# Redesigning a minibinder against CbpM

The starting design is a 70-residue minibinder that lays two helices against chaperone modulatory protein CbpM from Betaproteobacteria. All structures and outcomes here are computed, and none has been tested by experiment.

Target sequence: MLLASQLTIPTKEATMQSSPFIELNEVAQLCQLDQEDLKELLDYGTIPVVASDSDDVCIPSTSLEALQKASQIRRDYALDLFTMAILVNYLERISELERTNSKLRDEVAQCSN

Starting design: SPPEEEILAEQLFIILKELLKALIAAHKDNPDKLEKIVKVAVDIIRDRLGDPKITEDELQDIFEKFLKSQ

Modelled complex:
Amino acid sequence: MLLASQLTIPTKEATMQSSPFIELNEVAQLCQLDQEDLKELLDYGTIPVVASDSDDVCIPSTSLEALQKASQIRRDYALDLFTMAILVNYLERISELERTNSKLRDEVAQCSN
Amino acid sequence: SPPEEEILAEQLFIILKELLKALIAAHKDNPDKLEKIVKVAVDIIRDRLGDPKITEDELQDIFEKFLKSQ
């Protein structure tokens, strides 16, 4: 058994619709982005936005991981927002693929082969 | 039958190559930034693949084409 195989994947049943969206103020805080920078980033159209019942603008919670990672890379390398938008687009696709791969890996482990 | 894990890894590799190409294209006219951008792309690829499908020769070829375009 690999010592680095300690998994810290939070397993929460998030298939319900009651909590799949995050308001932009919270997104800006969690991603360490100014709200004006976040607005400019969203204008590039790489992240879907939805209006909530309270007229607040939200994004899907599944986009948060890609945004946080892209924001960290942007800060680490002093990138502009257009470059960050490119990162977000591809990191969202990678994140979806990794979720599918994680589910498959769990099924193989359960088969005990 | 081929393992599904290998198919998913191929799809990840395709996405990462497209990311590398997109980043290079976006900065082809900024040579001071492009070296940094290639490093960003390489770091993302190595982080996500663990055992990257992109060979050192492929990375060197992409980088050489960028340098010649300056």
């Amino acid at each position: 058994m690999l010592l680095a195989s300690q998994l810290t994947i939070p397993t929460k049943e998030a298939t319900m619709q009651s909590s799949p969206f995050i308001e932009l103020n919270e997104v800006a805080q969690l991603c360490q982005l100014d709200q004006e920078d976040l607005k400019e980033l969203l204008d590039y159209g790489t992240i879907p936005v939805v209006a909530s019942d309270s007229d607040d603008v939200c994004i899907p919670s599944t986009s948060l991981e890609a945004l946080q990672k892209a924001s960290q890379i942007r800060r680490d390398y002093a990138l502009d927002l257009f470059t960050m938008a490119i990162l977000v687009n591809y990191l969202e696709r990678i994140s979806e693929l990794e979720r599918t791969n994680s589910k498959l890996r769990d099924e193989v482990a359960q088969c005990s082969n | 039958s081929p393992p599904e894990e290998e198919i998913l890894a191929e799809q990840l590799f395709i996405i990462l190559k497209e990311l590398l190409k997109a980043l290079i294209a976006a900065h082809k006219d900024n040579p001071d930034k492009l070296e940094k951008i290639v490093k960003v792309a390489v770091d993302i690829i190595r982080d996500r693949l663990g055992d990257p499908k992109i060979t050192e020769d492929e990375l060197q070829d992409i980088f050489e084409k960028f340098l010649k375009s300056q």

The binder's first helix runs along a largely hydrophobic stretch of the target, from Ile86 to Asn101. The following loop meets target Thr83, and the second helix covers target Ile73 and Tyr77 and forms a salt bridge with Glu98. Each new design is compared with the incumbent, the best design so far. Replacements always refer to the binder.

## E4D+K36R

Binder Glu4 has no steady contact, while Lys36 rests on target Tyr77 and hydrogen-bonds to its backbone. Is E4D+K36R likely to gain or lose affinity?

It is predicted to lose affinity. Arg36 keeps the lysine's interactions and Asp4 stays clear of the target, so the contacts do not explain the loss.

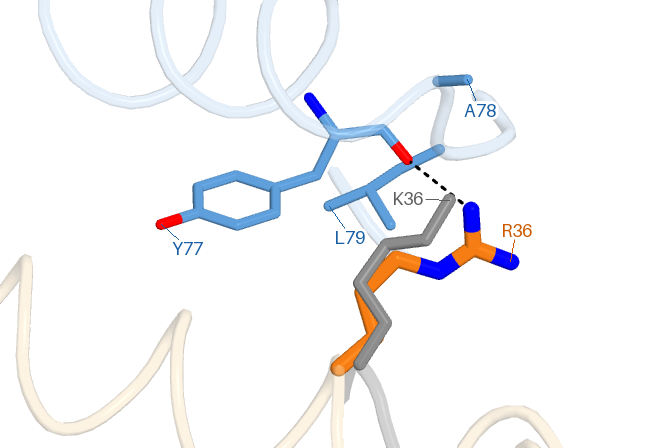
K36R beside target Tyr77, Ala78 and Leu79, with the old side chain gray, the new one orange and target residues blue. Throughout, dashed lines are the polar contacts of just the one model drawn; some don't hold up in repeat predictions, and the text doesn't count them.

## E4W+L8T+H27T

Besides Glu4, this design replaces binder Leu8, which lies against target Leu97 and Asn101, and His27, which touches and hydrogen-bonds to target Thr83. Which should bind more strongly, this design or the incumbent?

The incumbent, by a wide predicted margin. The new design cannot be placed reliably, so its contacts are unknown. The small threonines may leave both patches poorly covered, though the bulky tryptophan could also contribute.

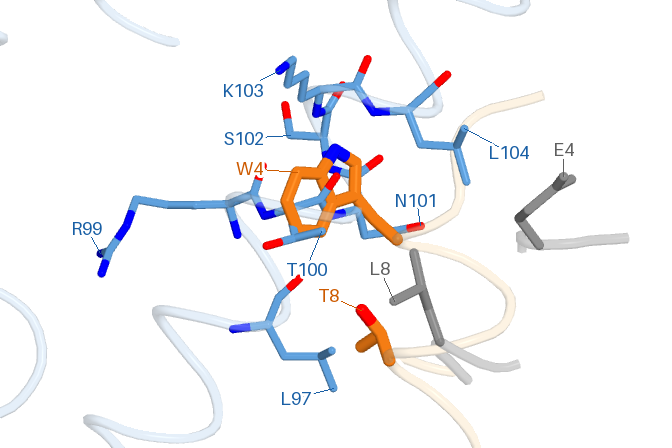
L8T and E4W overlaid on the incumbent's pose, near target Leu97, Asn101 and Leu104.

## L12M+V40A

Binder Leu12 touches target Ile94, and Val40 sits against target Ile73 and Tyr77. Is L12M+V40A deleterious to binding?

Yes, according to the prediction. Met12 meets target Glu98 instead of Ile94, Ala40 no longer reaches Ile73, and binder Lys36 lets go of Tyr77. A new salt bridge from binder Asp47 to target Lys69 apparently cannot make up for the lost packing.

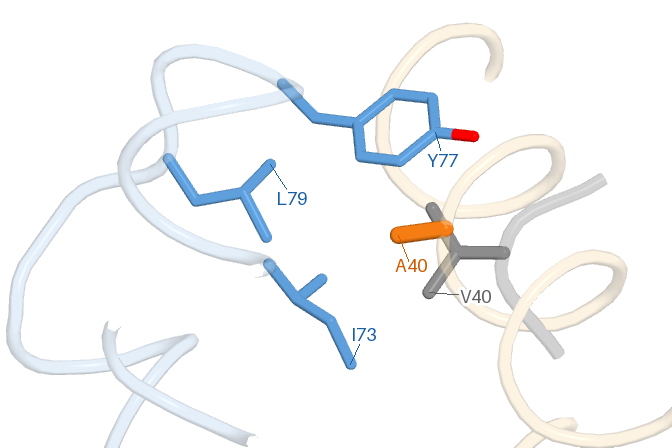
V40A with target Ile73, Tyr77 and Leu79.

## E4F+E5L+K36E

Neither binder Glu4 nor Glu5 holds a steady contact, whereas Lys36 engages the side chain and backbone of target Tyr77. Is E4F+E5L+K36E a gain, a loss or a wash?

A predicted loss. Phe4 finds target Arg105 and Val108, Leu5 finds nothing, and binder Glu18 pairs with target Arg93. Glu36, however, only grazes Tyr77 and cannot donate the lysine's hydrogen bond, which may outweigh those additions.

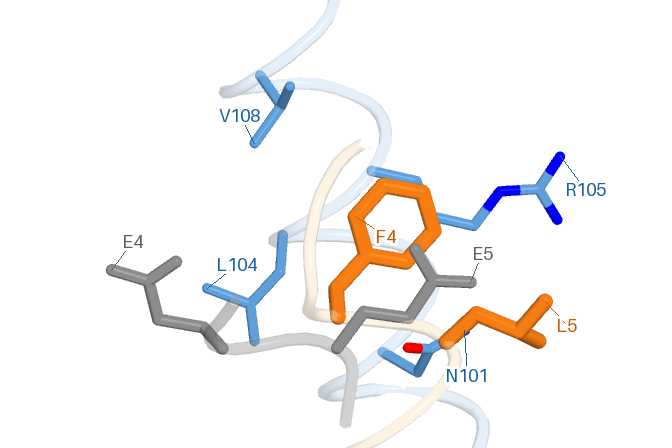
E4F and E5L near target Asn101, Leu104, Arg105 and Val108.

## L8F+D47E

Binder Leu8 covers target Leu97 and Asn101, and Asp47 has no lasting partner. How does L8F+D47E affect the thermodynamic favourability of binding?

It goes up in the prediction, and this design becomes the incumbent. Phe8 keeps the leucine's contacts and adds target Glu98, while Glu47 forms a salt bridge with target Lys69. The broader ring probably covers more surface, and the longer acid may reach the lysine more easily. Either or both could account for the gain.

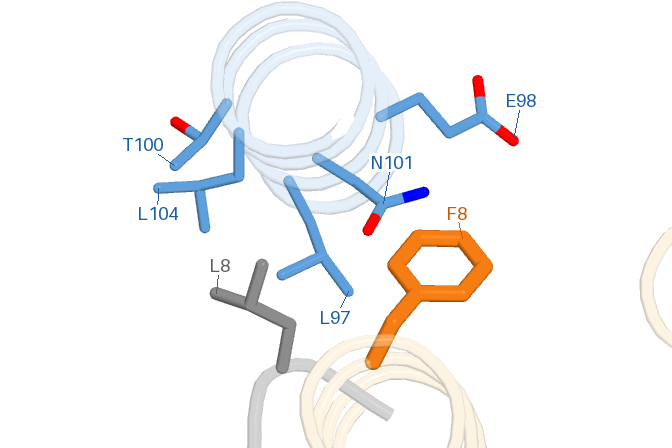
L8F against target Leu97, Glu98 and Asn101.

## L19M+H27Y+K36M

Binder Leu19 leans on target Tyr90, and His27 hydrogen-bonds to Thr83. In the incumbent, Lys36 touches target Leu79 as well as Tyr77. Is L19M+H27Y+K36M likely to raise or lower affinity?

It is predicted to raise affinity, and these replacements are carried forward. Met19 stays on Tyr90, and Tyr27 keeps the packing and hydrogen bond at Thr83. Met36 gives up the backbone hydrogen bond but still touches Tyr77 and Leu79. A long, uncharged side chain may suit that hydrophobic patch, although no single replacement can be credited.

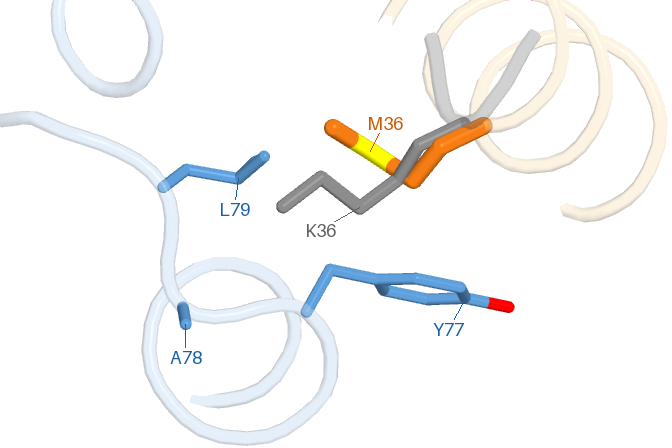
K36M next to target Tyr77, Ala78 and Leu79.

## I15T+E18D+I37F

Binder Ile15 spans target Tyr90, Arg93 and Ile94. Glu18 touches Tyr90 and pairs with Arg93, while Ile37 only brushes target Leu79 and Thr83. How does I15T+E18D+I37F rank against the incumbent?

It appears stronger in the model and takes over as incumbent. Thr15 retains only Ile94, Asp18 retains only Tyr90, and binder Leu23 loses target Leu87. In exchange, Phe37 settles against Leu79 and Thr83, and binder Arg48 gains a salt bridge to target Glu65 and packing against Glu98. The better fit of the second helix plausibly outweighs what the first gives up.

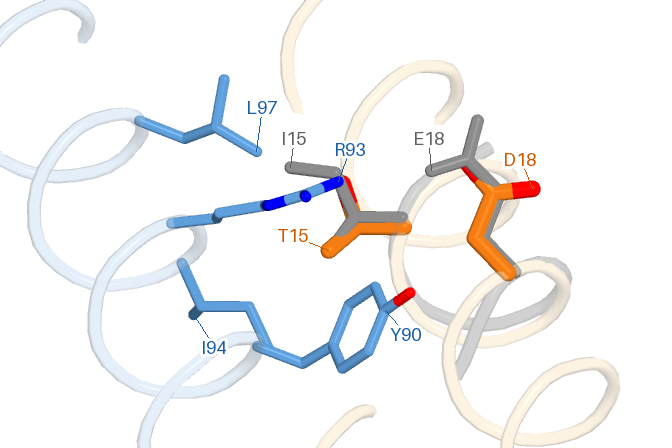
I15T and E18D facing target Tyr90, Arg93, Ile94 and Leu97.

## M19N+A26V+M36V

Binder Met19 and Met36 rest on target Tyr90 and Tyr77 respectively, and Ala26 skims target Phe82 and Ile86. Does M19N+A26V+M36V harm binding?

Yes, the predicted harm is large, and no dependable binding arrangement emerges. Asparagine brings a polar amide to a hydrophobic contact, and valine has less reach than methionine. Both valines also favor helices less than the residues they replace, so several causes are possible.

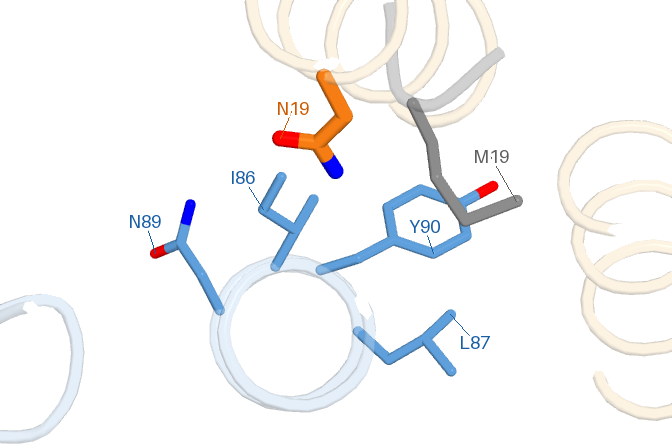
M19N near target Ile86, Leu87, Asn89 and Tyr90.

## E4I+L23H

Binder Glu4 now lies against target Leu104, and Leu23 against target Ile86. Does E4I+L23H come out ahead, behind or level?

Far behind in predicted binding, with a placement too uncertain to read contacts from. A polar histidine ring may be a poor partner for Ile86, but this design alone cannot separate the two replacements.

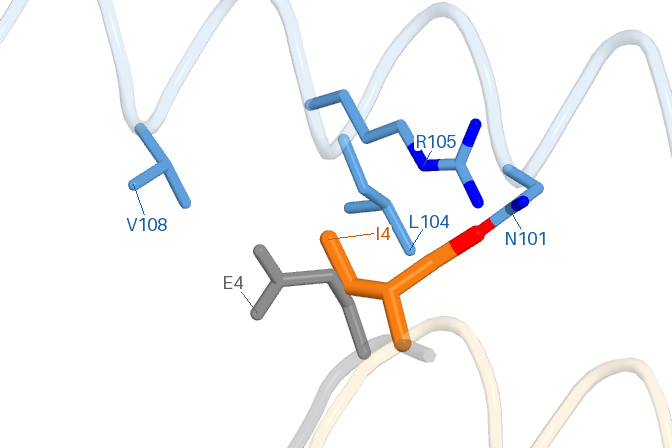
E4I near target Asn101, Leu104, Arg105 and Val108.

## E4I+L34V+K65E

This design replaces Glu4, the neighbor of target Leu104, along with binder Leu34 and Lys65, which have no steady target contacts. What happens to the favourability of binding?

It is predicted to stay about the same, so the incumbent remains. Ile4 touches target Leu104, Arg105 and Val108 without evident benefit, and the other new residues stay off the interface. Since E4I is tolerated here, L23H becomes the likelier cause of the previous loss.

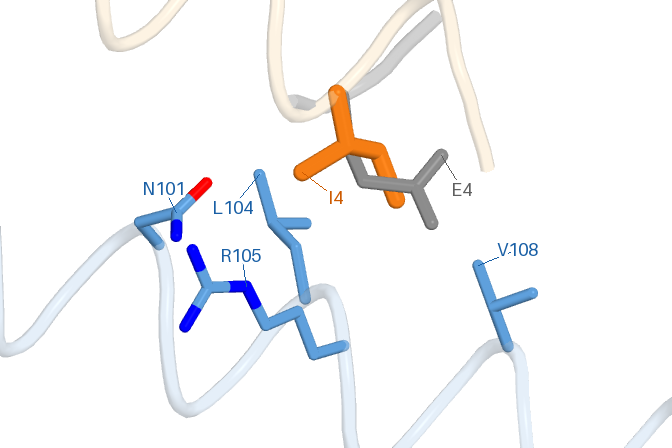
E4I alongside target Leu104, Arg105 and Val108.

## L23H+R48K

Binder Leu23 contacts target Ile86. Arg48 lies against target Ile94 and Glu98 and forms salt bridges with Glu65 and Glu98. Should L23H+R48K strengthen or weaken binding?

It is predicted to weaken binding greatly. His23 still touches Ile86, but neighboring Ala22 loses target Tyr90. Lys48 keeps Ile94 and Glu98 while losing Glu65, and binder Lys33 picks up a salt bridge to target Asp80. Histidine may again be unsettling the hydrophobic contact, though the lost bridge could matter too.

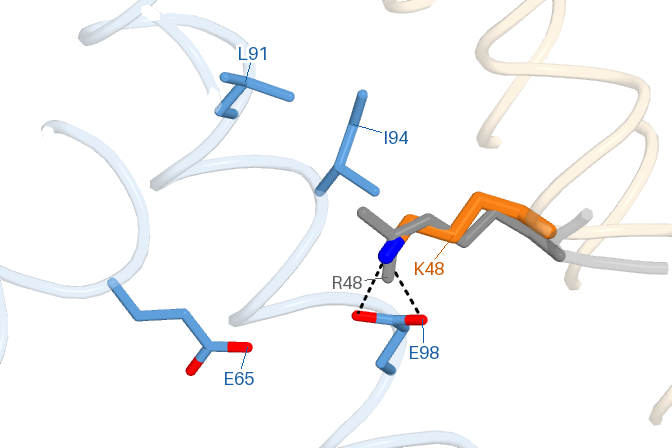
R48K among target Glu65, Leu91, Ile94 and Glu98.

## L23T+V40I+E47S

Binder Leu23 meets target Ile86, Val40 meets Ile73 and Tyr77, and Glu47 pairs with Lys69. Which binds more tightly, the incumbent or L23T+V40I+E47S?

The incumbent is predicted to be far stronger. Thr23 trades Ile86 for a hydrogen bond to target Tyr90, and Ser47 loses the salt bridge, although Ile40 extends to target Leu79 and Leu87. The first helix also seems to slip: binder Thr15 and Leu16 leave Ile94, and Leu12 and Thr15 meet Leu97. Losing hydrophobic and charged anchors together may explain the size of the drop.

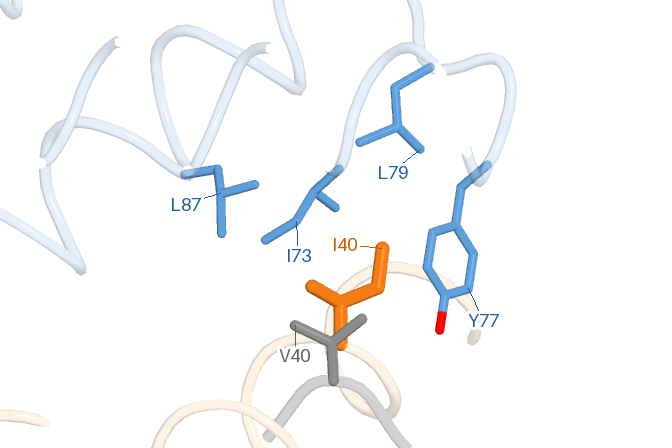
V40I with target Ile73, Tyr77, Leu79 and Leu87.

## L23H+V40I+K65E

Here Leu23, beside target Ile86, and Val40, beside target Ile73 and Tyr77, are replaced together with the binder's noncontacting Lys65. Is the combination detrimental?

Yes, predicted binding is weaker. His23 remains on Ile86, Ile40 adds target Leu79, and binder Thr15 and Asp18 both engage target Arg93. These additions do not rescue the design. Every design that replaces Leu23 with a more polar residue has fared worse, which suggests that this site prefers a nonpolar side chain.

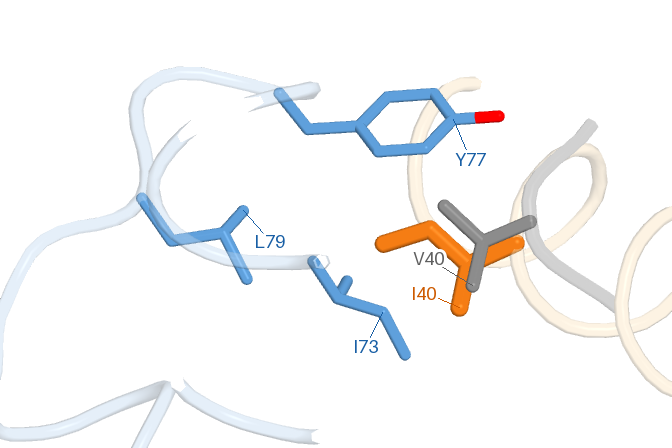
V40I beside target Ile73, Tyr77 and Leu79.

## R48K+L49T

Binder Arg48 bridges target Glu65 and Glu98 and touches Ile94, while Leu49 has no steady target contact. Is R48K+L49T a gain, a loss or a wash?

A predicted wash, which leaves the incumbent in place. Lys48 reproduces the arginine's salt bridges and packing, and Thr49 stays off the target. Either long, positive side chain seems to serve, which points toward histidine as the main liability in L23H+R48K.

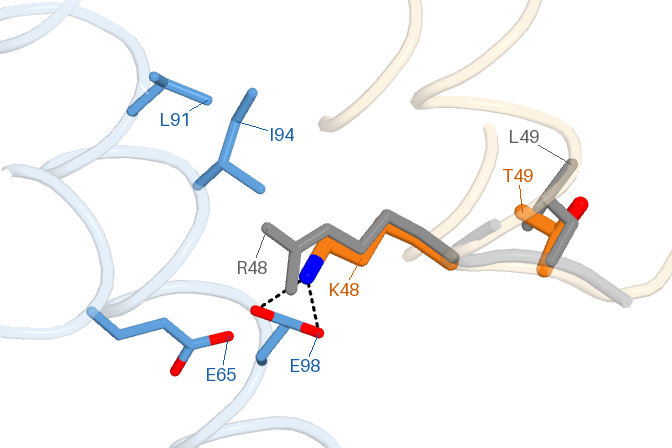
R48K and L49T near target Glu65, Ile94 and Glu98.

## E4S+F8Y+L16F

Binder Glu4 touches target Leu104, Phe8 covers Leu97, Glu98 and Asn101, and Leu16 contacts Ile94. How does E4S+F8Y+L16F change the favourability of binding?

It falls sharply in the prediction. Ser4 only grazes target Arg105, and Phe16 has no steady target contact. Tyr8 keeps the phenylalanine's partners, and binder Asp18 pairs with target Arg93. The larger ring at position 16 may not fit beside Ile94, though the other replacements could share responsibility.

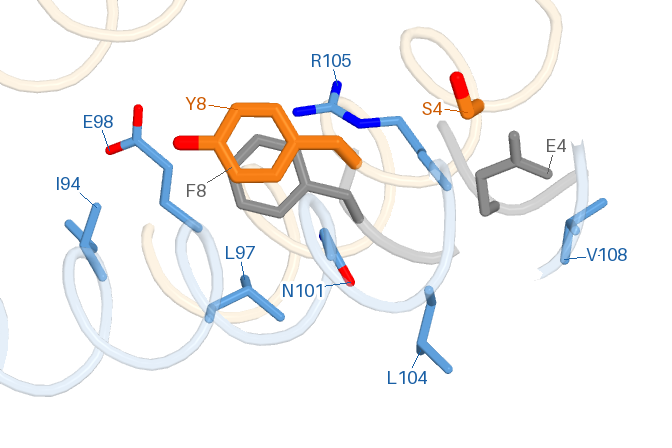
F8Y and E4S along target Leu97, Glu98, Asn101, Leu104 and Arg105.

## L12Q+A26S+K33Q

Binder Leu12 rests against target Ile94. Ala26 lightly touches target Phe82 and Ile86, and Lys33 lightly touches Tyr77, Ala78 and Leu79. Is L12Q+A26S+K33Q likely to gain or lose affinity?

It is predicted to lose a great deal, and the model finds no convincing way to seat it. Placing glutamine's polar amide against Ile94 is a plausible cause, but the replacements are not tested separately.

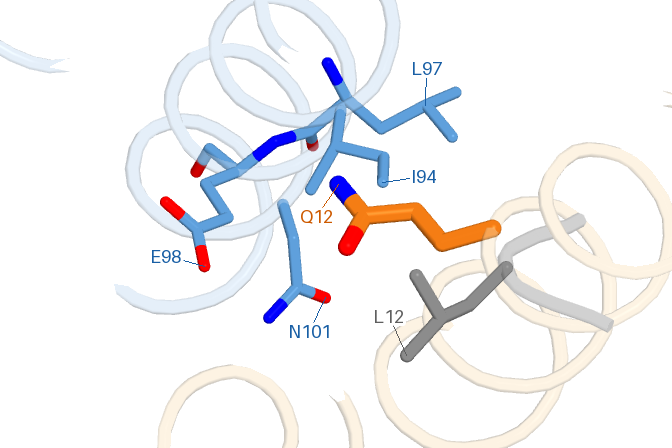
L12Q overlaid on the incumbent's pose, near target Ile94, Leu97, Glu98 and Asn101.

## The resulting design

The best design overall carries L8F+I15T+E18D+L19M+H27Y+K36M+I37F+D47E. Its predicted binding is far better than the starting design's, and its interface is modelled with confidence.

Its sequence: SPPEEEIFAEQLFITLKDMLKALIAAYKDNPDKLEMFVKVAVDIIRERLGDPKITEDELQDIFEKFLKSQ

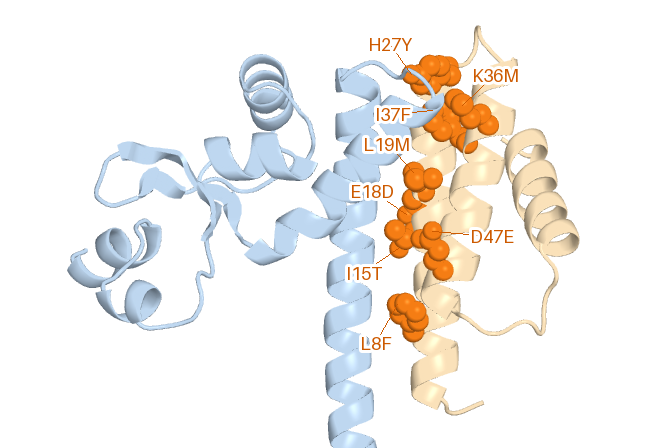
The whole final complex, with the target pale blue, the binder pale orange and side chains that differ from the start as orange spheres.

## What CbpM wants from a binder

Because the replacements come in groups, preferences at individual positions are inferences. Along the first helix, the predictions favor a nonpolar face: Phe8 over target Leu97, Leu12 and Leu16 against Ile94, Met19 and Ala22 against Tyr90, and Leu23 against Ile86. Smaller polar residues are accommodated at binder positions 15 and 18.

In the loop and second helix, they favor Tyr27 hydrogen-bonding to target Thr83, with Met36, Phe37 and Val40 covering the patch formed by Ile73, Tyr77, Leu79 and Thr83. They also favor complementary charges: Glu47 for target Lys69, and arginine or lysine at position 48 for target Glu65 and Glu98. At the far end of the interface, binder Glu5 pairs with target Arg105.

The predictions argue against polar residues at binder positions 12, 19 and especially 23, an aromatic ring at 16, and short or acidic side chains at 36. Neither shrinking Val40 nor enlarging it appears in an improved design, and added hydrophobic contact at position 4 brings no predicted gain.